# Tuning a nanobody against a DUF493 protein

The target was a DUF493 domain-containing protein from Campylobacterota, possibly just one domain of it.

Target sequence: METINEKLEKEELSYPRQWGFKIIGRDKEKLAAAVKEVLGHKEHLSSPGNASRTGKFHSHNASCHVESKEERDKLFKAFQDHEDVDMVI

Starting nanobody, 126 residues: QVQLQESGGGLVMTGGSLRLSCAVSGRSLDNSIVAWFRQAPGKEREFVSGMMWIYGTTYSADSVKDRFTISRDKTKNTVYLQMNSLKPEDTAVYYCAAFYFEYDDSGDIELDEEYWGQGTQVTVSS

The predicted pose of the binder on its target:
């Protein structure tokens, strides 16, 4: 089965590189905690994003150096699977 | 204004399939994620699957990722959720949502606003 990450790899991204994640969820403090849980063992940047105009959803920014597409995909999945994260971009 | 119209829900037997549609009008989808959420009686609404529209990048909850596929038709501004191997626990009202993003003054992407459809009922019987 071909995943969307596999389709993106056909565009030949180079590694190592910096990679940014934007995570979206309903609780601002829990999003910040999710970044610490997923990236806390690595040097990373973490900053709050914004709230949607309704106030119901929040974003949070994270970035780190990734050595490979495998590391990037592992981190992406860890964020996506986190109970407090509704979406990752 | 942005309008989302779901269709395709219904009653289906365990193991069956359904395809949901969500047509979006009123705003370009280029800077959006279109996603499906579901809500079973007595439970909170939960994420099912979503797509970053312009790139076709998809995300799915672990519980459905091997059974549900999200896709799009760019000419119709429509997102589909193909649901296979349905189980009674998939019974819920399914909602389409569009999450819009805008660039801030620094060029970073910011969450703007989310819009919801009315929902479509999916019922999976034994």
């Amino acid at each position: 089965m071909e995943t969307i990450n596999e389709k993106l790899e056909k565009e030949e991204l180079s590694y190592p590189r910096q990679w940014g994640f934007k995570i979206i969820g309903r609780d601002k403090e829990k999003l910040a905690a999710a970044v610490k849980e997923v990236l806390g063992h690595k040097e990373h940047l973490s900053s709050p994003g914004n709230a949607s105009r309704t106030g119901k959803f929040h974003s949070h920014n994270a970035s780190c150096h990734v050595e490979s597409k495998e590391e990037r995909d592992k981190l992406f999945k860890a964020f996506q699977d986190h109970e407090d994260v509704d979406m990752v971009i | 204004q942005v309008q989302l119209q779901e269709s395709g829900g219904g009653l289906v037997m365990t193991g069956g399939s359904l395809r949901l549609s969500c047509a979006v009008s009123g705003r370009s989808l280029d800077n959006s994620i279109v996603a499906w959420f579901r809500q079973a009686p007595g439970k909170e609404r939960e994420f099912v699957s979503g797509m970053m529209w312009i790139y076709g990048t998809t995300y799915s909850a672990d519980s459905v990722k091997d059974r549900f596929t999200i896709s799009r038709d760019k000419t119709k501004n429509t997102v589909y959720l193909q649901m296979n191997s349905l189980k009674p626990e998939d019974t819920a009202v399914y909602y389409c949502a569009a999450f819009y993003f805008e660039y801030d003054d620094s060029g970073d992407i910011e969450l703007d606003e989310e819009y919801w459809g009315q929902g479509t009922q999916v019922t999976v019987s034994s």

Residues are numbered sequentially along each chain, without an antibody numbering scheme. Every structure and outcome here was computed: a predicted interface decided each comparison, and nothing was measured in an assay.

The site covered several target strands, a loop running from Ala51 to Phe57, and part of a helix. The nanobody's CDR3 lay along the target's Lys22, Asn50 and that loop, while CDR1, CDR2 and framework residues met the target's Met87, Ile89 and helix.

Each candidate was built on the best design so far, called the reference, and compared with it.

## 1. Position 113

Changing glutamate 113 to glutamine in CDR3 gave a candidate that scored above the starting design.

The glutamate had rested against the target's Arg53 and Thr54, forming a salt bridge with the arginine. Glutamine, similar in size but neutral, kept the packing and gave up the bridge, while the binder's Leu111 gained contact with the target's His58. The neighboring binder residue Asp112 already paired with Arg53, so a second acid may have been unnecessary. This became the reference.

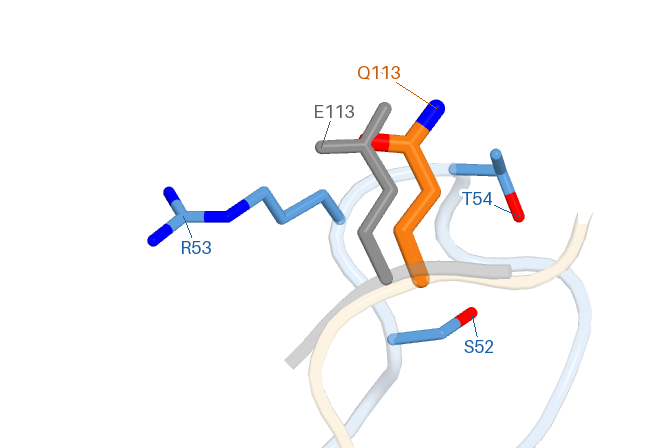
Glutamate 113 to glutamine beside the target's Ser52, Arg53 and Thr54, with the old side chain gray, the new one orange and target residues blue. Only one of the repeated predictions is pictured each time, with dashes for its possible hydrogen bonds; some don't hold up in repeat predictions, and the text doesn't count them.

## 2. Position 111

Leucine 111 to histidine, also in CDR3, scored far below the reference.

The leucine had nestled against the target's Ser52, Phe57 and His58, with its backbone hydrogen-bonded to Asn50. With histidine, the prediction found no reliable placement for the nanobody. A flat, polar ring was probably a poor replacement in a spot that suited leucine's shape and greasiness.

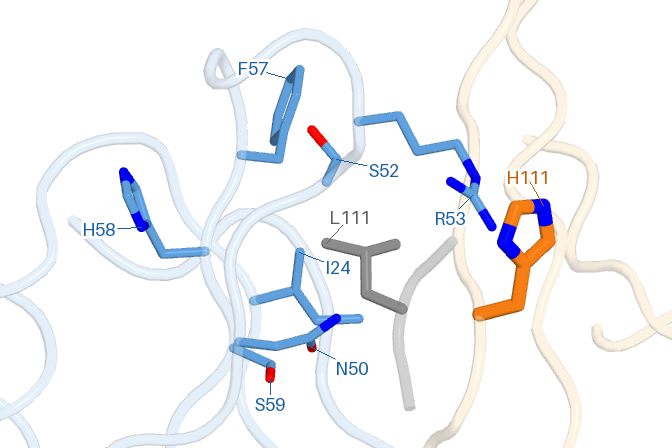
Leucine 111 to histidine, laid onto the earlier design's pose, among the target's Ile24, Asn50, Ser52, Phe57 and His58.

## 3. Position 101

With phenylalanine 101 changed to glutamate, the candidate fell far below the reference.

This CDR3 ring had lain against the target's Ile24 and Ile89, and the substitution left the arrangement of the complex uncertain. Two isoleucines offer a carboxylate nothing to pair with, so the likely problem was a charge brought up against a hydrophobic surface.

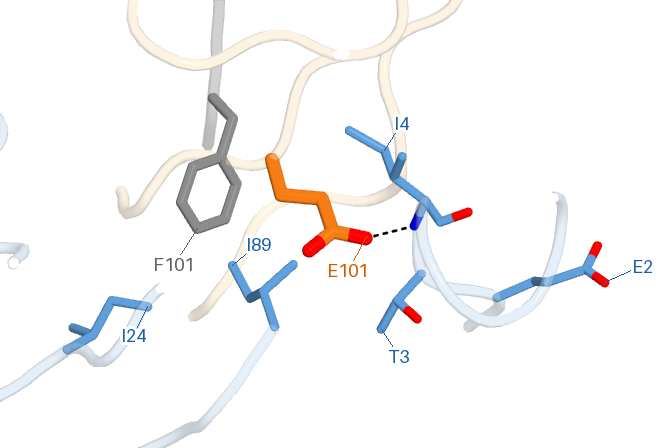
Phenylalanine 101 to glutamate near the target's Ile4, Ile24 and Ile89.

## 4. Position 112

Aspartate 112 to proline in CDR3 scored far below the reference.

The aspartate had engaged the target's Arg53 through packing, a salt bridge and a hydrogen bond between the two backbones. The proline candidate had no dependable docking position. Proline lacks both the charge and a backbone NH, and it restricts the loop's shape, so any of these could have contributed.

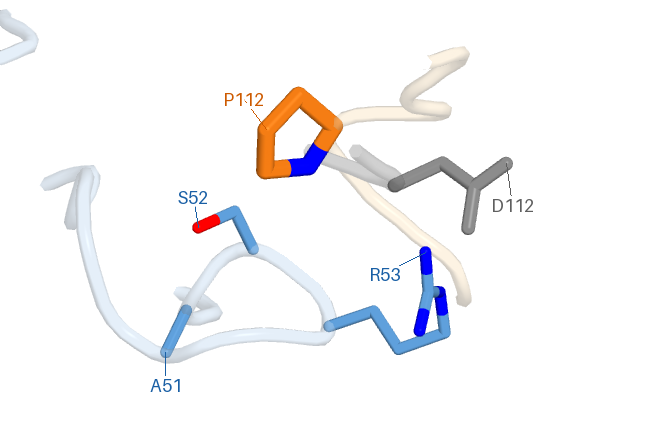
Aspartate 112 to proline beside the target's Ala51, Ser52 and Arg53.

## 5. Position 112

Replacing aspartate 112 with threonine gave a candidate far below the reference.

Threonine has an ordinary backbone and a small polar side chain, yet the model could not place this nanobody with confidence either. That suggested the aspartate's side chain mattered, plausibly through its charge pairing with the target's Arg53.

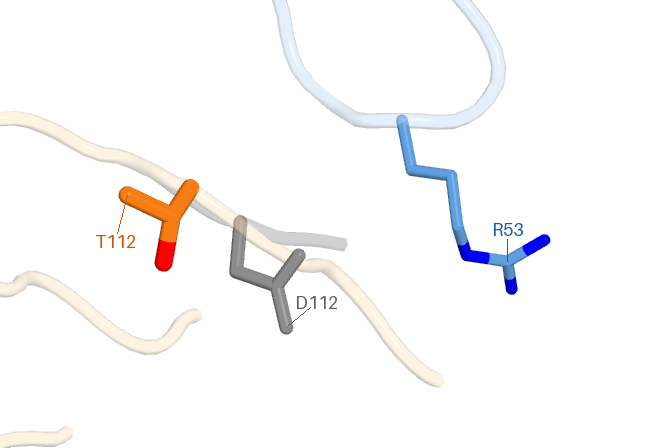
Aspartate 112 to threonine next to the target's Arg53.

## 6. Position 110

Glutamate 110 to glutamine in CDR3 scored above the reference.

The glutamate had only grazed the target's Asn50, whereas glutamine settled against it. Other contacts shifted too. The binder's Asp108 formed a salt bridge with the target's Lys22, and the binder's Ile109 and Leu111 reached the target's Ile89 and Ile24, respectively, as Phe101 of the binder lost contact with both. Removing a charge from this acidic loop may have let it sit more comfortably. The new reference carried both glutamines.

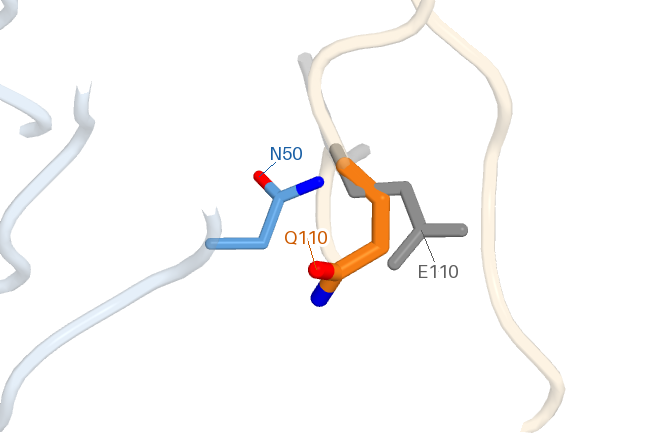
Glutamate 110 to glutamine beside the target's Asn50.

## 7. Position 113

Changing glutamine 113 to aspartate put the candidate far below the reference.

Aspartate restored a salt bridge to the target's Arg53 and still packed against it, but no longer reached Thr54. Both acids had now fared worse here than glutamine, suggesting that the position preferred a neutral side chain. An added salt bridge did not guarantee a better predicted interface.

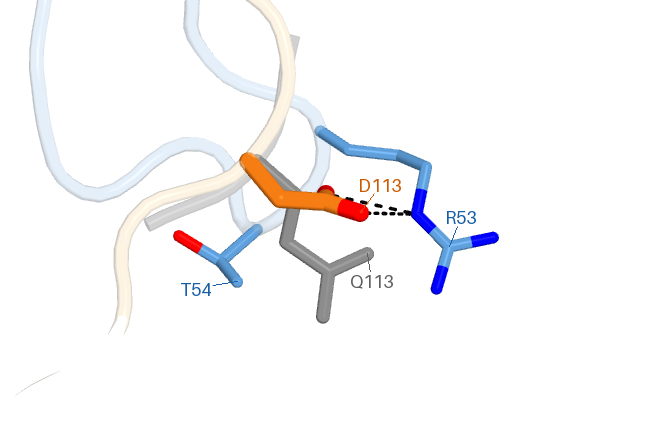
Glutamine 113 to aspartate with the target's Arg53 and Thr54.

## 8. Position 112

Aspartate 112 to leucine scored far below the reference.

The backbone hydrogen bond to the target's Arg53 survived, but the packing and salt bridge disappeared, as did the bridge between the binder's Asp108 and the target's Lys22. The backbone bond alone was evidently not enough. All three replacements had removed the carboxylate, making its loss the simplest shared explanation.

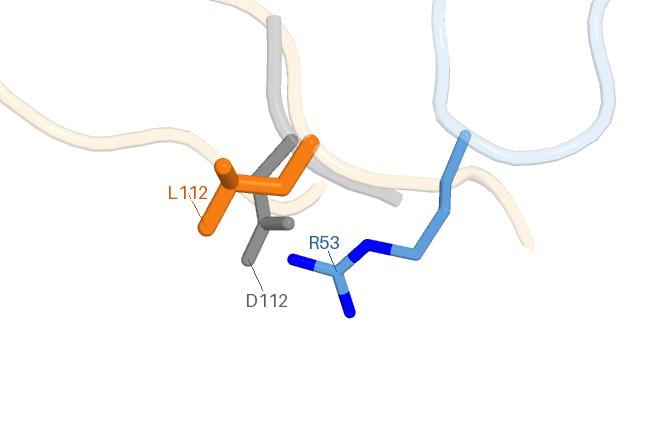
Aspartate 112 to leucine next to the target's Arg53.

## 9. Position 110

Glutamine 110 to isoleucine scored about level with the reference.

Isoleucine made only glancing contact with the target's Asn50, much as the original glutamate had. Since this cost little, the earlier gain may have owed more to losing the negative charge than to packing on Asn50. The reference kept its glutamine.

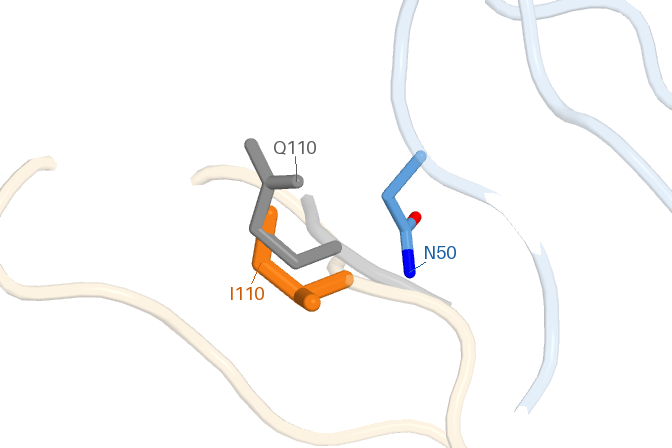
Glutamine 110 to isoleucine beside the target's Asn50.

## 10. Positions 109 and 114

Two CDR3 substitutions, isoleucine 109 to leucine and glutamate 114 to phenylalanine, together scored far below the reference.

The isoleucine had touched the target's Ile89 and made a backbone hydrogen bond to Lys22. The glutamate had hydrogen-bonded to the target's Ser52 and Thr54 while packing against Thr54 and Phe57. No trustworthy complex emerged for the pair. Phenylalanine cannot make those side-chain hydrogen bonds, which made it the likelier cause, though this candidate could not separate the two changes.

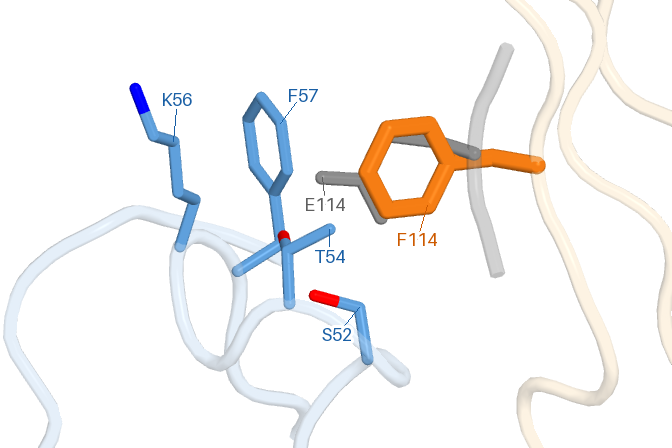
Glutamate 114 to phenylalanine among the target's Ser52, Thr54, Lys56 and Phe57.

## 11. Position 111

The candidate changing leucine 111 to isoleucine landed far below the reference.

By now the leucine was surrounded by the target's Ile24, Ser52, Phe57, His58 and Ser59. Isoleucine is just as large and hydrophobic, but branches closer to the backbone, and with it the nanobody's position became uncertain. Alongside the histidine result, this pointed to a pocket that selected for shape.

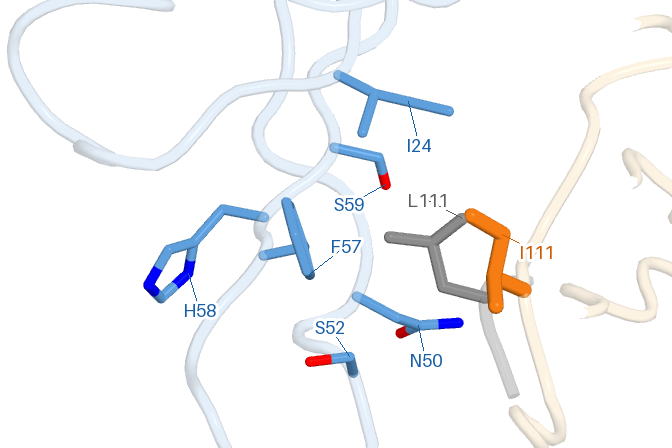
Leucine 111 to isoleucine among the target's Ile24, Asn50, Ser52, Phe57, His58 and Ser59.

## 12. Position 114

Glutamate 114 to aspartate scored far below the reference.

The charge was unchanged and the side chain only one carbon shorter, yet the prediction did not settle on a convincing complex. The carboxylate probably needed glutamate's full length to reach the target's Ser52 and Thr54.

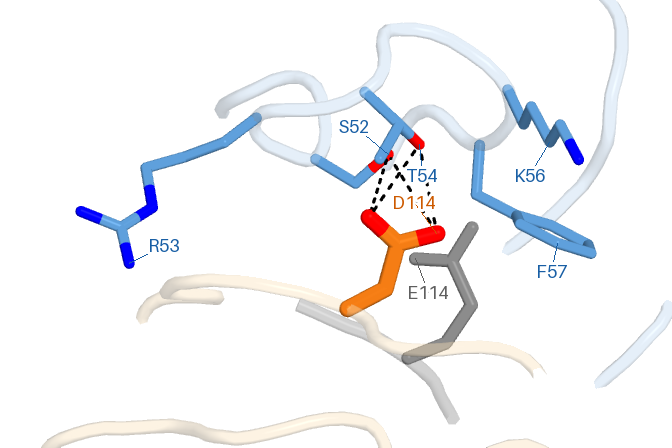
Glutamate 114 to aspartate near the target's Ser52, Arg53, Thr54, Lys56 and Phe57.

## 13. Positions 55 and 114

Combining tyrosine 55 to threonine in CDR2 with glutamate 114 to tryptophan gave a result far below the reference.

The tyrosine had merely brushed the target's Asn5, whereas the glutamate had held two hydrogen-bond partners in the target loop. The candidate could not be docked reliably. A bulky ring in place of that carboxylate seemed the more plausible cause, but the effect of threonine alone remained unknown.

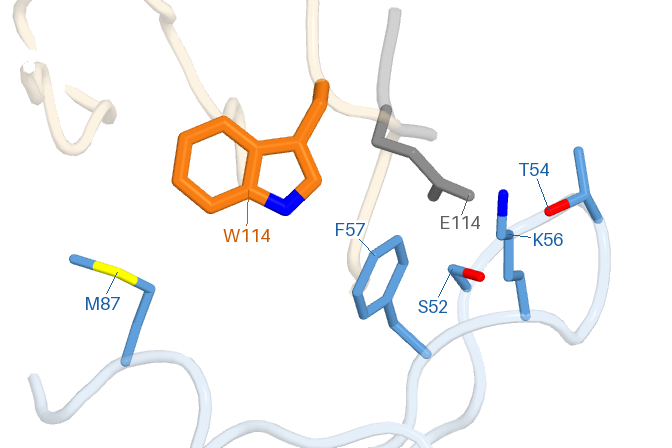
Glutamate 114 to tryptophan among the target's Ser52, Thr54, Lys56, Phe57 and Met87.

## 14. Positions 99 and 108

Phenylalanine 99 to isoleucine and aspartate 108 to asparagine, both in CDR3, together scored below the reference.

The smaller residue at 99 kept contact with the target's Phe57 but lost Met87. Asparagine gave up the salt bridge to the target's Lys22 and found no stable partner. Elsewhere, the binder's Phe37 reached the target's Arg26 and Phe57, the binder's Tyr59 traded the target's Phe76 for Met87, and the binder's Ile33 left the target's Ile89. The lost bridge may have hurt, but neither substitution was tested alone.

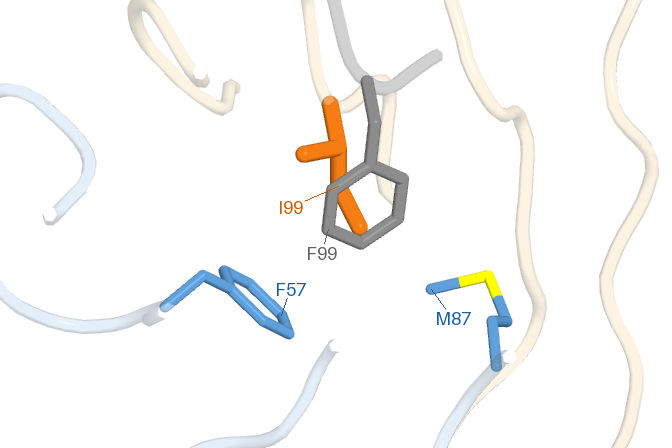
Phenylalanine 99 to isoleucine with the target's Phe57 and Met87.

## 15. Positions 99 and 109

Pairing phenylalanine 99 to isoleucine with isoleucine 109 to leucine lifted the candidate above the reference.

Leucine 109 kept the backbone hydrogen bond to the target's Lys22 and packed against that lysine instead of Ile89. Isoleucine 99 again touched only the target's Phe57. The binder's Phe37 gained contact with Phe57 too, and the binder's Glu114 with the target's Lys56. The binder's Ile33 and Tyr59 lost the target's Ile89 and Phe76, respectively.

Closer packing around Lys22 and Phe57 may explain the gain, though neither substitution could claim it alone. Both had appeared in lower-scoring pairs, which cast further suspicion on their earlier partners at 108 and 114. This candidate became the reference.

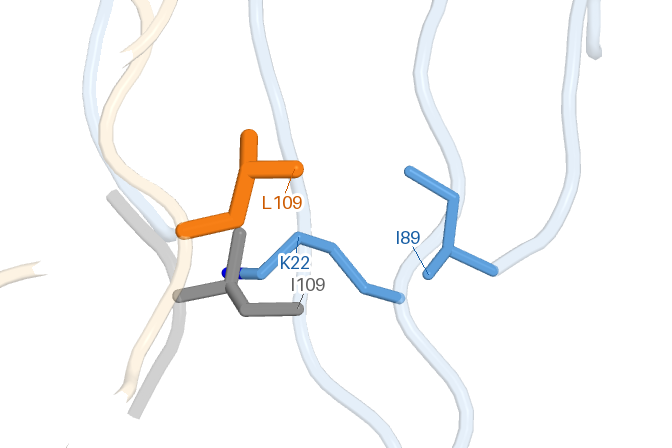
Isoleucine 109 to leucine with the target's Lys22 and Ile89.

## 16. Positions 52 and 113

Methionine 52 to leucine in CDR2, together with glutamine 113 to aspartate, scored below the reference.

The methionine had packed against the target's Ile89, which the shorter leucine scarcely reached. Aspartate again added a salt bridge to the target's Arg53, and the binder's Tyr59 picked up the target's Val88. The drop agreed with the earlier aspartate result, although looser packing on Ile89 could also have contributed.

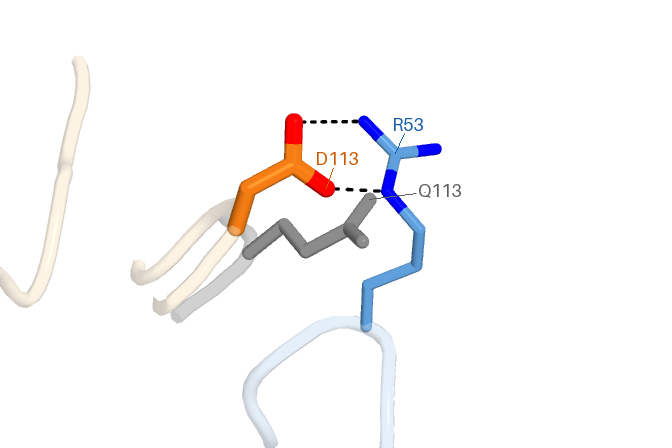
Glutamine 113 to aspartate next to the target's Arg53.

## 17. Position 114

Changing glutamate 114 to arginine left the candidate far below the reference.

The glutamate had been hydrogen-bonded to the target's Ser52 and Thr54 and packed against Thr54, Lys56 and Phe57. With arginine there was no credible predicted complex. A longer, positive side chain probably could not reproduce those bonds, and may have been repelled by the target's Lys56.

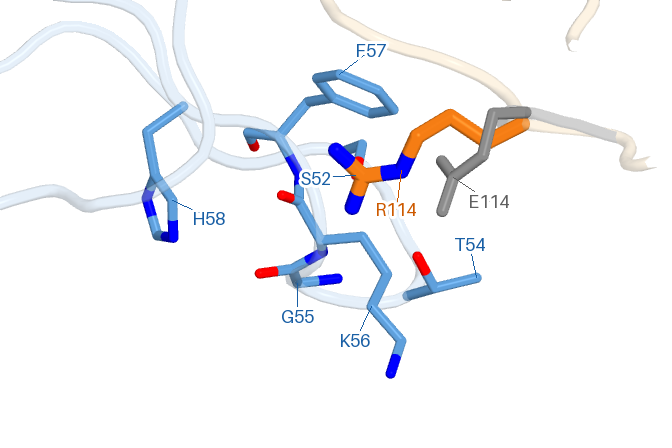
Glutamate 114 to arginine, laid onto the earlier design's pose, among the target's Ser52, Thr54, Lys56 and Phe57.

## The resulting design

Candidate 15 was the best overall. It scored far above the starting design and had a confidently predicted interface. It carried four CDR3 substitutions: phenylalanine 99 to isoleucine, isoleucine 109 to leucine, glutamate 110 to glutamine and glutamate 113 to glutamine.

Final sequence: QVQLQESGGGLVMTGGSLRLSCAVSGRSLDNSIVAWFRQAPGKEREFVSGMMWIYGTTYSADSVKDRFTISRDKTKNTVYLQMNSLKPEDTAVYYCAAIYFEYDDSGDLQLDQEYWGQGTQVTVSS

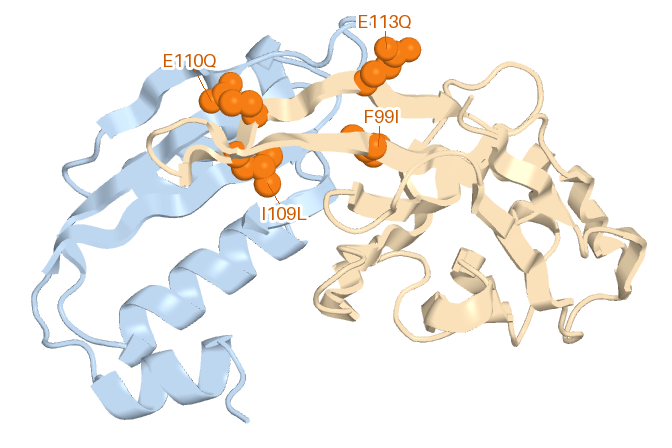
The whole final complex, with the target pale blue, the binder pale orange and the side chains that differ from the start as orange spheres.

## What this target wants from a binder

The predictions favored three precisely fitted CDR3 residues along the target's stretch from Asn50 to His58. Leu111 filled the pocket by the target's Ser52, Phe57 and His58, Asp112 paired with the target's Arg53, and Glu114 hydrogen-bonded to the target's Ser52 and Thr54. Every candidate that altered one of them scored far lower, even with changes as small as leucine to isoleucine or glutamate to aspartate.

Between these anchors, the predictions favored neutral side chains: glutamine or isoleucine at binder position 110, and glutamine at 113. Isoleucine 99 and leucine 109 were favored as a pair, packing against the target's Phe57 and Lys22. The best design also kept Asp108 paired with the target's Lys22 and Met52 against the target's Ile89, though the evidence for those two came only from double substitutions.

The changes to avoid, by these predictions, were reshaping any of the three anchors, placing an acid at 101 near the target's isoleucines, and adding a second acid at 113 just to gain another salt bridge to the target's Arg53.